# Nanobody variants against the bacterial ATP synthase epsilon chain

An aspartate in a loop between a strand and a short helix marked this site on the bacterial ATP synthase epsilon chain. Beside it lay strands that mixed leucines and valines with charged side chains.

Target sequence: MANTFHCSVVTPERAVLETDATLVVFPAWDGEVGIMRGRAPLLTRMGIGLLRVKAEGGETLALYVDGGFAQMVDDKLTILTEQAKDPADLDPEEAQRLLAEAREMKATDPRAFQLRQAALERARVQRRLTSQ

Starting nanobody sequence: EVQLVESGGGLVQPGGSLRLSCAASGFTFRLSSMSWVRQAPGKGLEWIGRISFFGGTYYNPSLKSLVTISRDNSKNTLYLQMNSLRAEDTATYYCARESISLQSINREMDIWGQGTTVTVSS

Folding the sequences together gives this model.
Amino acid sequence: MANTFHCSVVTPERAVLETDATLVVFPAWDGEVGIMRGRAPLLTRMGIGLLRVKAEGGETLALYVDGGFAQMVDDKLTILTEQAKDPADLDPEEAQRLLAEAREMKATDPRAFQLRQAALERARVQRRLTSQ
Amino acid sequence: EVQLVESGGGLVQPGGSLRLSCAASGFTFRLSSMSWVRQAPGKGLEWIGRISFFGGTYYNPSLKSLVTISRDNSKNTLYLQMNSLRAEDTATYYCARESISLQSINREMDIWGQGTTVTVSS
Repeated sequence: MANTFHCSVVTPERAVLETDATLVVFPAWDGEVGIMRGRAPLLTRMGIGLLRVKAEGGETLALYVDGGFAQMVDDKLTILTEQAKDPADLDPEEAQRLLAEAREMKATDPRAFQLRQAALERARVQRRLTSQ
Repeated sequence: EVQLVESGGGLVQPGGSLRLSCAASGFTFRLSSMSWVRQAPGKGLEWIGRISFFGGTYYNPSLKSLVTISRDNSKNTLYLQMNSLRAEDTATYYCARESISLQSINREMDIWGQGTTVTVSS
């Protein structure tokens, strides 16, 4: 009860989620990050995957997120992401198409390589989430 | 106390329609994804469909034409509308709260109602 923090998930279009939570797990660029109350201030780049929330009442929920930033300060977690959607809306055929497209991307310099790796990761994450 | 209570069951004639309700209390309903499940006498559980906290609906393909799931977050209530009912739709109908593992993407149902019985008979 006293171990809650506020969680806000926002896209350019709207605030998708506002709740008090006991735990949030989100994809960072190098693995998953867990947030609980009292976490030291944090600003980090988000990766691609499931943001999972345990709300104050014990409710659990998941959102597909794709990039952005996470900020934790004063027991308030703010997630800014380009997309936050129901994982059930992901399409396995679209995931396969994205994988094929990513495999054909050029990687002739460091920036192009990073873009290709992000596209590959996005497609692989979506394929994994839709095969279950 | 976390609680789900189904209502609206009863006897209905073949071809009829029925709307079931599921009243939720003890948790923040608007944040929960919810499912309807049924069990015909002597049979196993059959998943009917779900509605996410986003409001999107997803149905068992074999039942998709017969059912509509909706929710009213202001009333903490989940609904199942059933149409063109047949004798094989006789079952106990349950609502359930979905839970997701924070270590994986597996979903399960952690809170169940007691069920409401629908009998389709002449």

That aspartate, target Asp86, faced the nanobody's CDR2 loop, while CDR1 met target Glu59 and CDR3 lay along the strands carrying target Arg52 and Thr60. All structures and effects described here came from computational prediction, and none was confirmed by experiment. Each variant was compared with the working design, the best sequence up to that point.

## The CDR2 contacts and the target's Glu59–Leu63 strand

The first variant paired Phe54Leu in CDR2 with Ile100Thr in CDR3 and was predicted to impair binding. Phe54 had rested against target Val16, Leu63, Lys85 and Asp86. Ile100 had packed against target Thr60 and Leu61, with a backbone hydrogen bond to Thr60. The variant could not be placed reliably on the target, and this comparison did not separate the two substitutions.

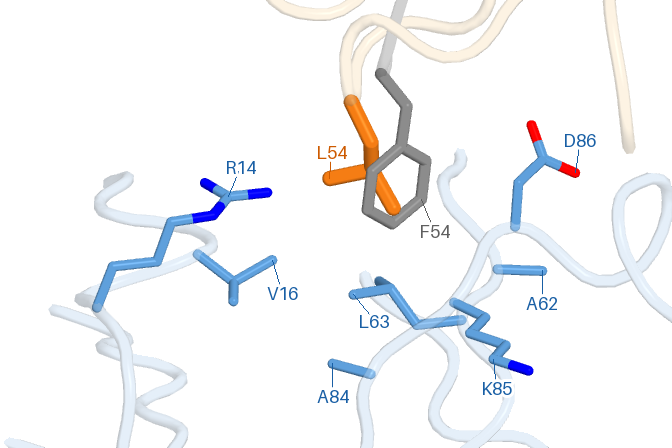
Phe54Leu near target Val16, Leu63 and Lys85, with the old side chain in gray, the new one in orange and target residues in blue. Dashes in these pictures mark polar contacts in a single prediction; the text goes by what most predictions agree on, which may be fewer bonds.

Tyr58Lys in CDR2 left predicted binding essentially unchanged. The tyrosine had hydrogen-bonded to target Asp86 and Asp89 and leaned on Ala88, whereas the lysine bonded to the Ala88 backbone. Binder Arg50 gained a salt bridge to target Asp86, which may have offset the lost hydrogen bonds. The working design kept its tyrosine.

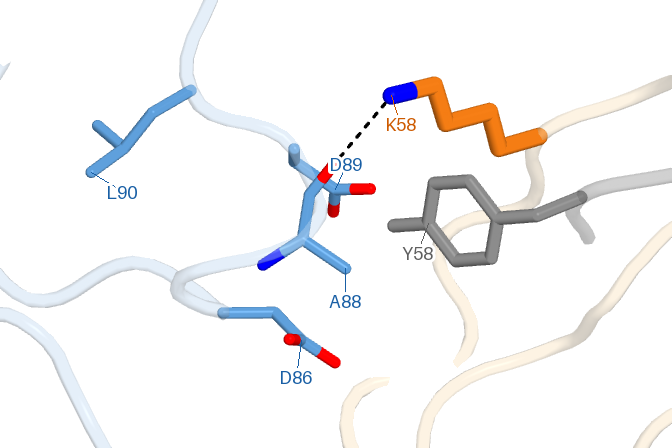
Tyr58Lys beside target Asp86, Ala88 and Asp89.

In CDR1, Ser32Ile was predicted to impair binding. The serine had only grazed target Glu59, and no dependable complex emerged with isoleucine. A branched, nonpolar side chain may have fitted poorly beside that acid, though there were no contacts to confirm this.

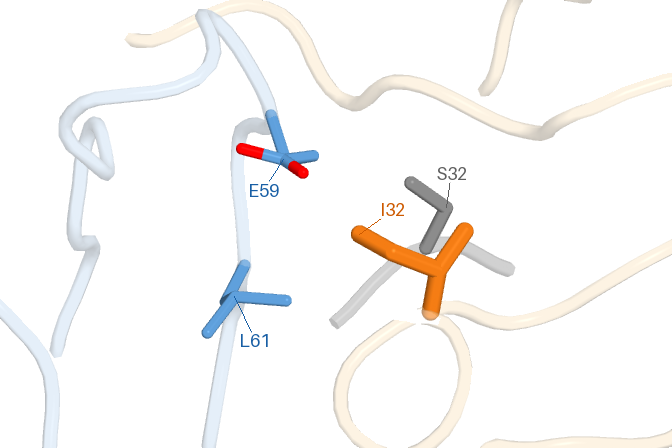
Ser32Ile with target Glu59 and Leu61.

Combining Thr28Tyr in CDR1 with Phe54Tyr was also predicted to impair binding. Thr28 had held target Glu59 through side-chain and backbone hydrogen bonds, while Phe54 had occupied a partly hydrophobic patch. The variant's placement was uncertain, so the cause could have been the bulk at position 28, the added hydroxyl at 54, or both.

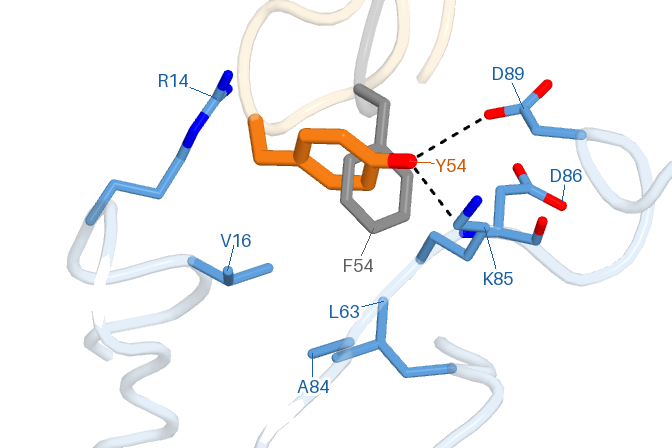
Phe54Tyr among target Val16, Leu63, Lys85 and Asp86.

On its own, Ile100Thr was predicted to impair binding. Threonine retains the branched shape of isoleucine but is smaller and more polar, so it probably covered target Thr60 and Leu61 less well. The modelled complex was too uncertain to show its contacts.

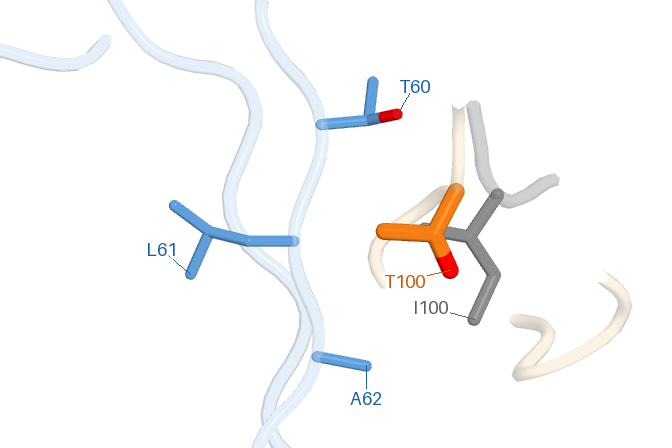
Ile100Thr laid onto the earlier design's pose, beside target Thr60, Leu61 and Ala62.

One position further along CDR3, Ser101Tyr was predicted to impair binding as well. The serine had made only marginal contact with target Arg52, and the tyrosine variant had no trustworthy pose. The contacts left the loss unexplained.

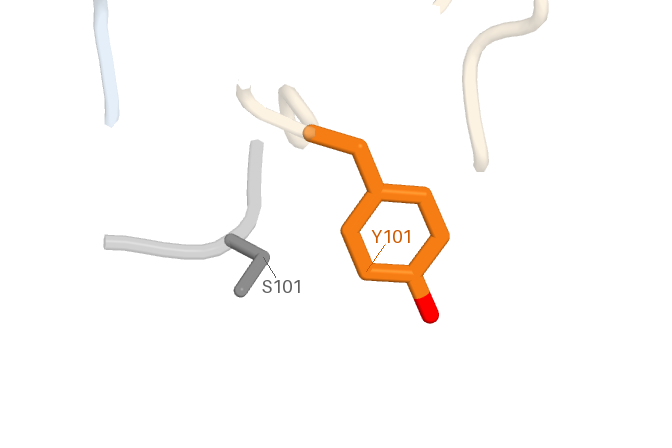
Ser101Tyr, with no target residue close enough to be drawn.

## The patches around target Val16 and Leu23

Phe54Leu alone was predicted to improve binding and entered the working design. Leucine kept the packing against target Val16 and Lys85 but gave up that against Leu63 and Asp86, while binder Arg107 gained a salt bridge to target Asp86. A smaller aliphatic side chain apparently suited this patch better than a ring. The result also pointed to Ile100Thr as the liability in the first variant.

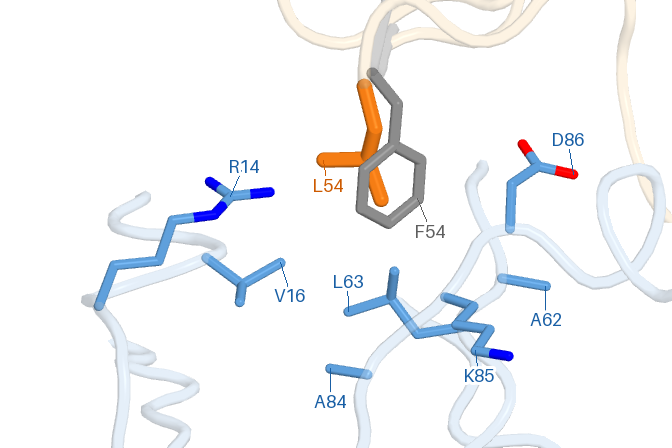
Phe54Leu with target Val16, Leu63, Lys85 and Asp86.

Tyr58Lys together with Leu102Phe in CDR3 was predicted to improve binding greatly, and both were carried forward. Leu102 had packed against target Arg52 and Lys54. Phenylalanine kept those contacts and the backbone hydrogen bond to Arg52, and extended to target Leu23, Val25, Val53 and Thr60. Lys58 bonded to the backbone of target Ala88, replacing a tyrosine that by then had no stable contact, and binder Arg50 gained a salt bridge to target Asp89.

The ring's broader coverage of nonpolar surface was the likelier source of the gain, since Tyr58Lys alone had been neutral. That comparison had used the starting sequence, however, so a contribution from the lysine remained possible.

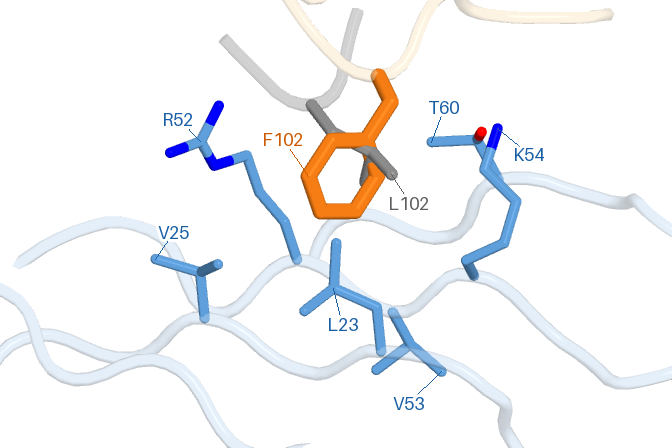
Leu102Phe against target Leu23, Val25, Arg52 and Lys54.

## The acidic edge at target Asp86 and Asp89

The CDR3 pair Arg107Tyr and Glu108Ile was predicted to impair binding severely. Arg107 had formed a salt bridge with target Asp86 and touched Ala88, whereas tyrosine offered only a hydrogen bond to Asp86. Binder Ser33 and Leu54 also lost contacts with that aspartate. Position 108 had no consistent target contact in either form, but might have influenced the loop's shape, so neither substitution could be singled out.

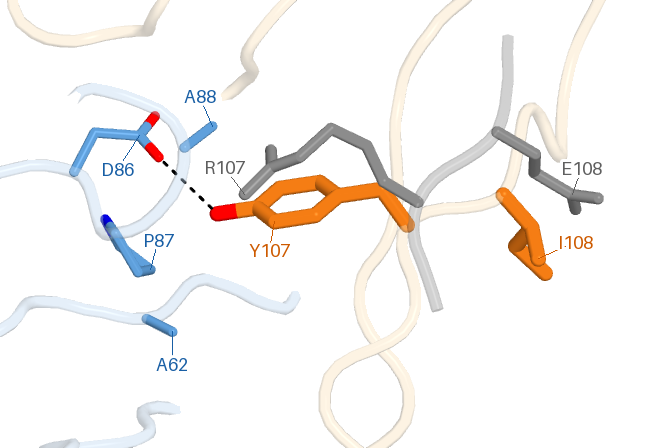
Arg107Tyr and Glu108Ile with target Asp86, Pro87 and Ala88.

Gly56Arg in CDR2 was predicted to impair binding. Glycine had scarcely reached target Asp89, and arginine lay against it without forming a salt bridge. Hydrogen bonds from binder Ser52 to target Asp86 and from binder Leu54 to target Arg14 disappeared, suggesting that the loop relied on glycine's small size or backbone freedom.

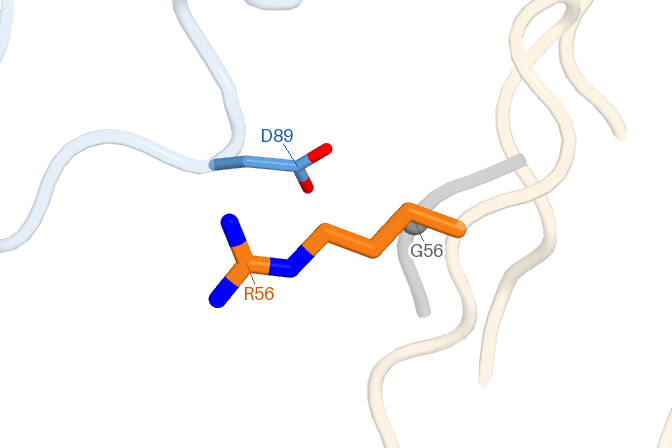
Gly56Arg next to target Asp89.

## The strand surface beneath CDR2 and CDR3

Phe102Asp was predicted to impair binding. Aspartate made a salt bridge with target Lys54 and a hydrogen bond to Thr60, but surrendered the ring's wide packing and the backbone bond to target Arg52. The new polar contacts apparently did not make up for uncovering target Leu23 and Val25.

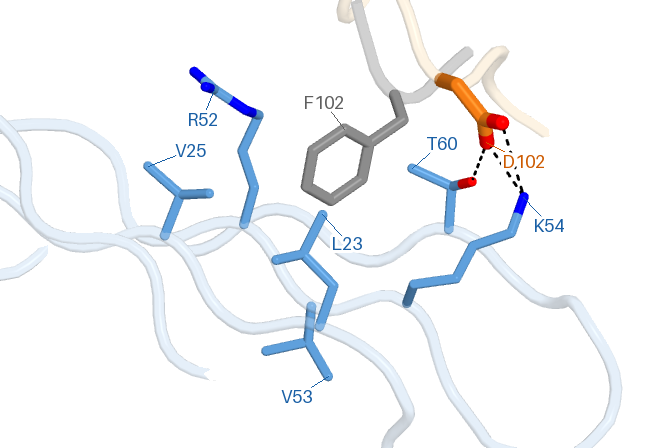
Phe102Asp with target Leu23, Val25, Lys54 and Thr60.

In CDR2, Leu54Lys was likewise predicted to impair binding. In the working design, leucine now touched target Val16, Leu63, Lys85 and Asp86 and made a backbone hydrogen bond to Arg14. Lysine replaced all this with a bond to the Val16 backbone, and binder Arg50 lost its salt bridge to target Asp86. A charged tip seemed a poor match for this partly nonpolar patch.

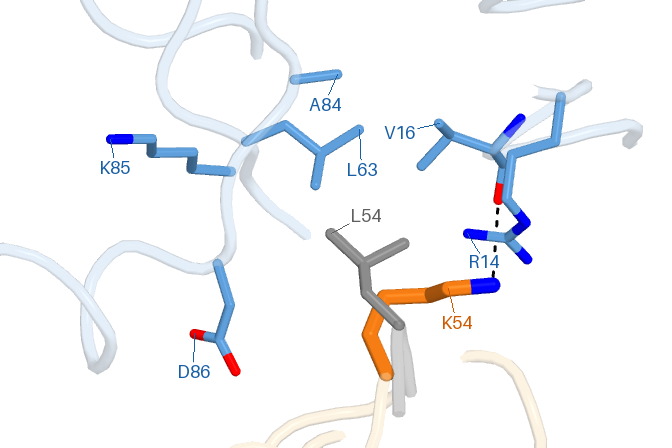
Leu54Lys among target Arg14, Val16, Leu63 and Lys85.

The Ser101Leu substitution was predicted to impair binding. Both side chains merely brushed target Thr60, but binder Ser52 lost its hydrogen bond to target Asp86 and binder Ile105 lost contact with target Arg52. As with tyrosine here, the effect may have acted indirectly through the conformation of CDR3.

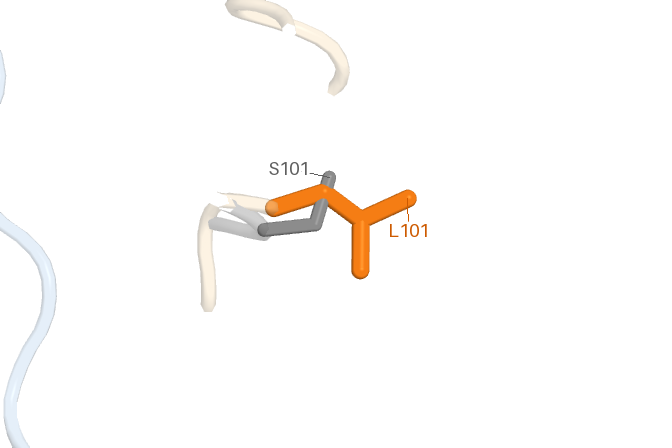
Ser101Leu, with no target residue near enough to appear.

Pairing Leu54Ile with Phe102Asp made no appreciable difference to predicted binding, and the working design stayed as it was. Isoleucine preserved the backbone bond to target Arg14 and the packing against Val16, Leu63 and Lys85, while aspartate again engaged target Lys54 and Thr60. Binder Leu31, Phe53 and Ile105 gained contacts with target Thr19, Leu17 and Leu129, respectively. Because Phe102Asp alone had been unfavorable, isoleucine may have compensated, although it was never examined separately.

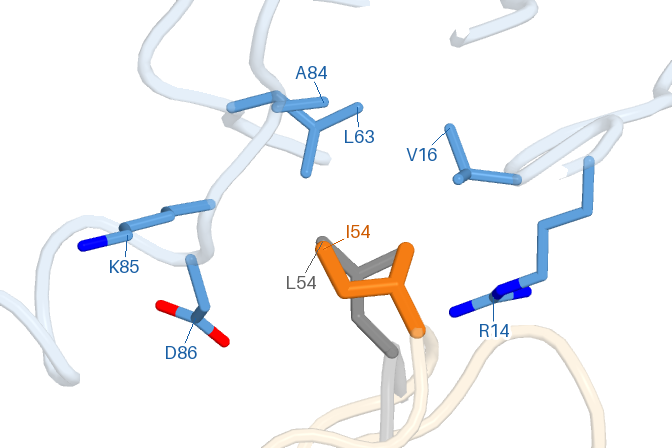
Leu54Ile with target Arg14, Val16, Leu63 and Lys85.

## The margins at target Ala88 and Glu18

Arg107Pro was predicted to improve binding and joined the working design. Proline kept the contact with target Ala88 and gave up the salt bridge to Asp86, while binder Ile105 exchanged contact with target Arg52 for Pro87. The rigid ring may have settled CDR3 against the short helix. The salt bridge thus appeared dispensable, making its loss alone an unlikely explanation for the Arg107Tyr and Glu108Ile result.

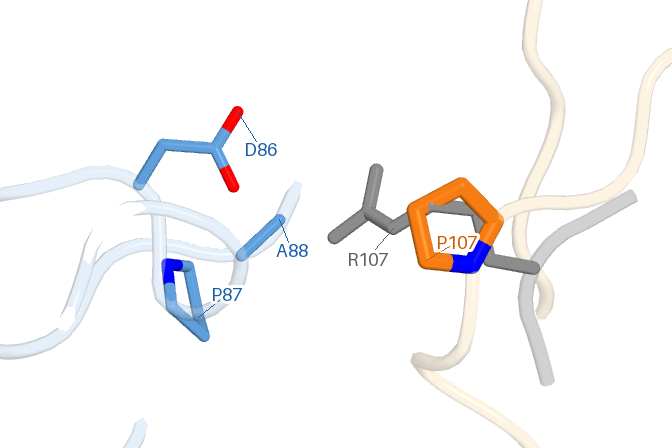
Arg107Pro beside target Asp86, Pro87 and Ala88.

Arg30Tyr in CDR1, combined with Ser101Gly, was predicted to impair binding. Tyrosine retained the hydrogen bond to the backbone of target Glu18, glycine hardly met target Thr60, just as serine had, and binder Ile105 gained contact with target Leu129. These contacts did not explain the decline or assign it to either substitution.

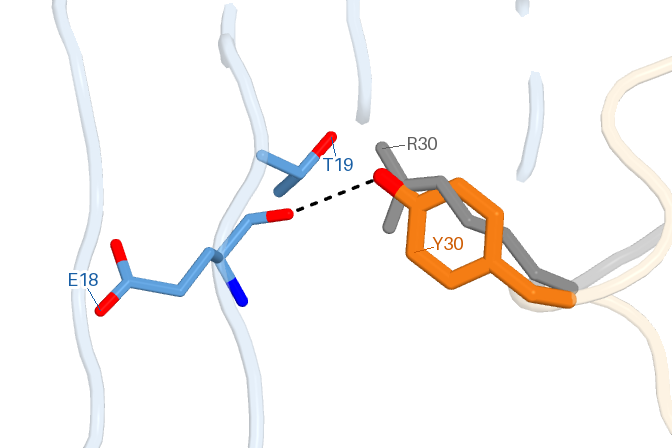
Arg30Tyr near target Glu18 and Thr19.

## The whole interface

The best design overall carried Phe54Leu, Tyr58Lys, Leu102Phe and Arg107Pro. It was predicted to bind far better than the start, with moderate confidence in the modelled interface.

Final sequence: EVQLVESGGGLVQPGGSLRLSCAASGFTFRLSSMSWVRQAPGKGLEWIGRISFLGGTKYNPSLKSLVTISRDNSKNTLYLQMNSLRAEDTATYYCARESISFQSINPEMDIWGQGTTVTVSS

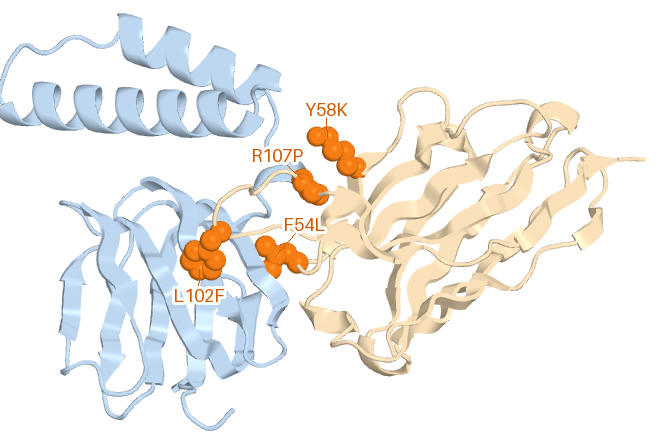
The final complex, with the target in pale blue, the binder in pale orange and side chains that differ from the start as orange spheres.

The predictions favored nonpolar side chains over the target's strands: leucine, or possibly isoleucine, at binder position 54 against target Val16 and Leu63, isoleucine at 100 over target Thr60 and Leu61, and phenylalanine at 102 reaching target Leu23 and Val25. Binder Phe53 and Ile105 extended this packing, and proline was preferred at 107, beside target Ala88. Polar partners surrounded these contacts, with binder Ser33, Arg50 and Ser52 engaging target Asp86 and binder Thr28 holding target Glu59. Position 58 tolerated tyrosine or lysine in the starting design.

The predictions disfavored threonine at 100 and, as lone substitutions, lysine at 54 or aspartate at 102. They also favored leaving binder Ser32, Gly56 and Ser101 alone: these residues had little contact with the target, yet every larger replacement tried was predicted to impair binding.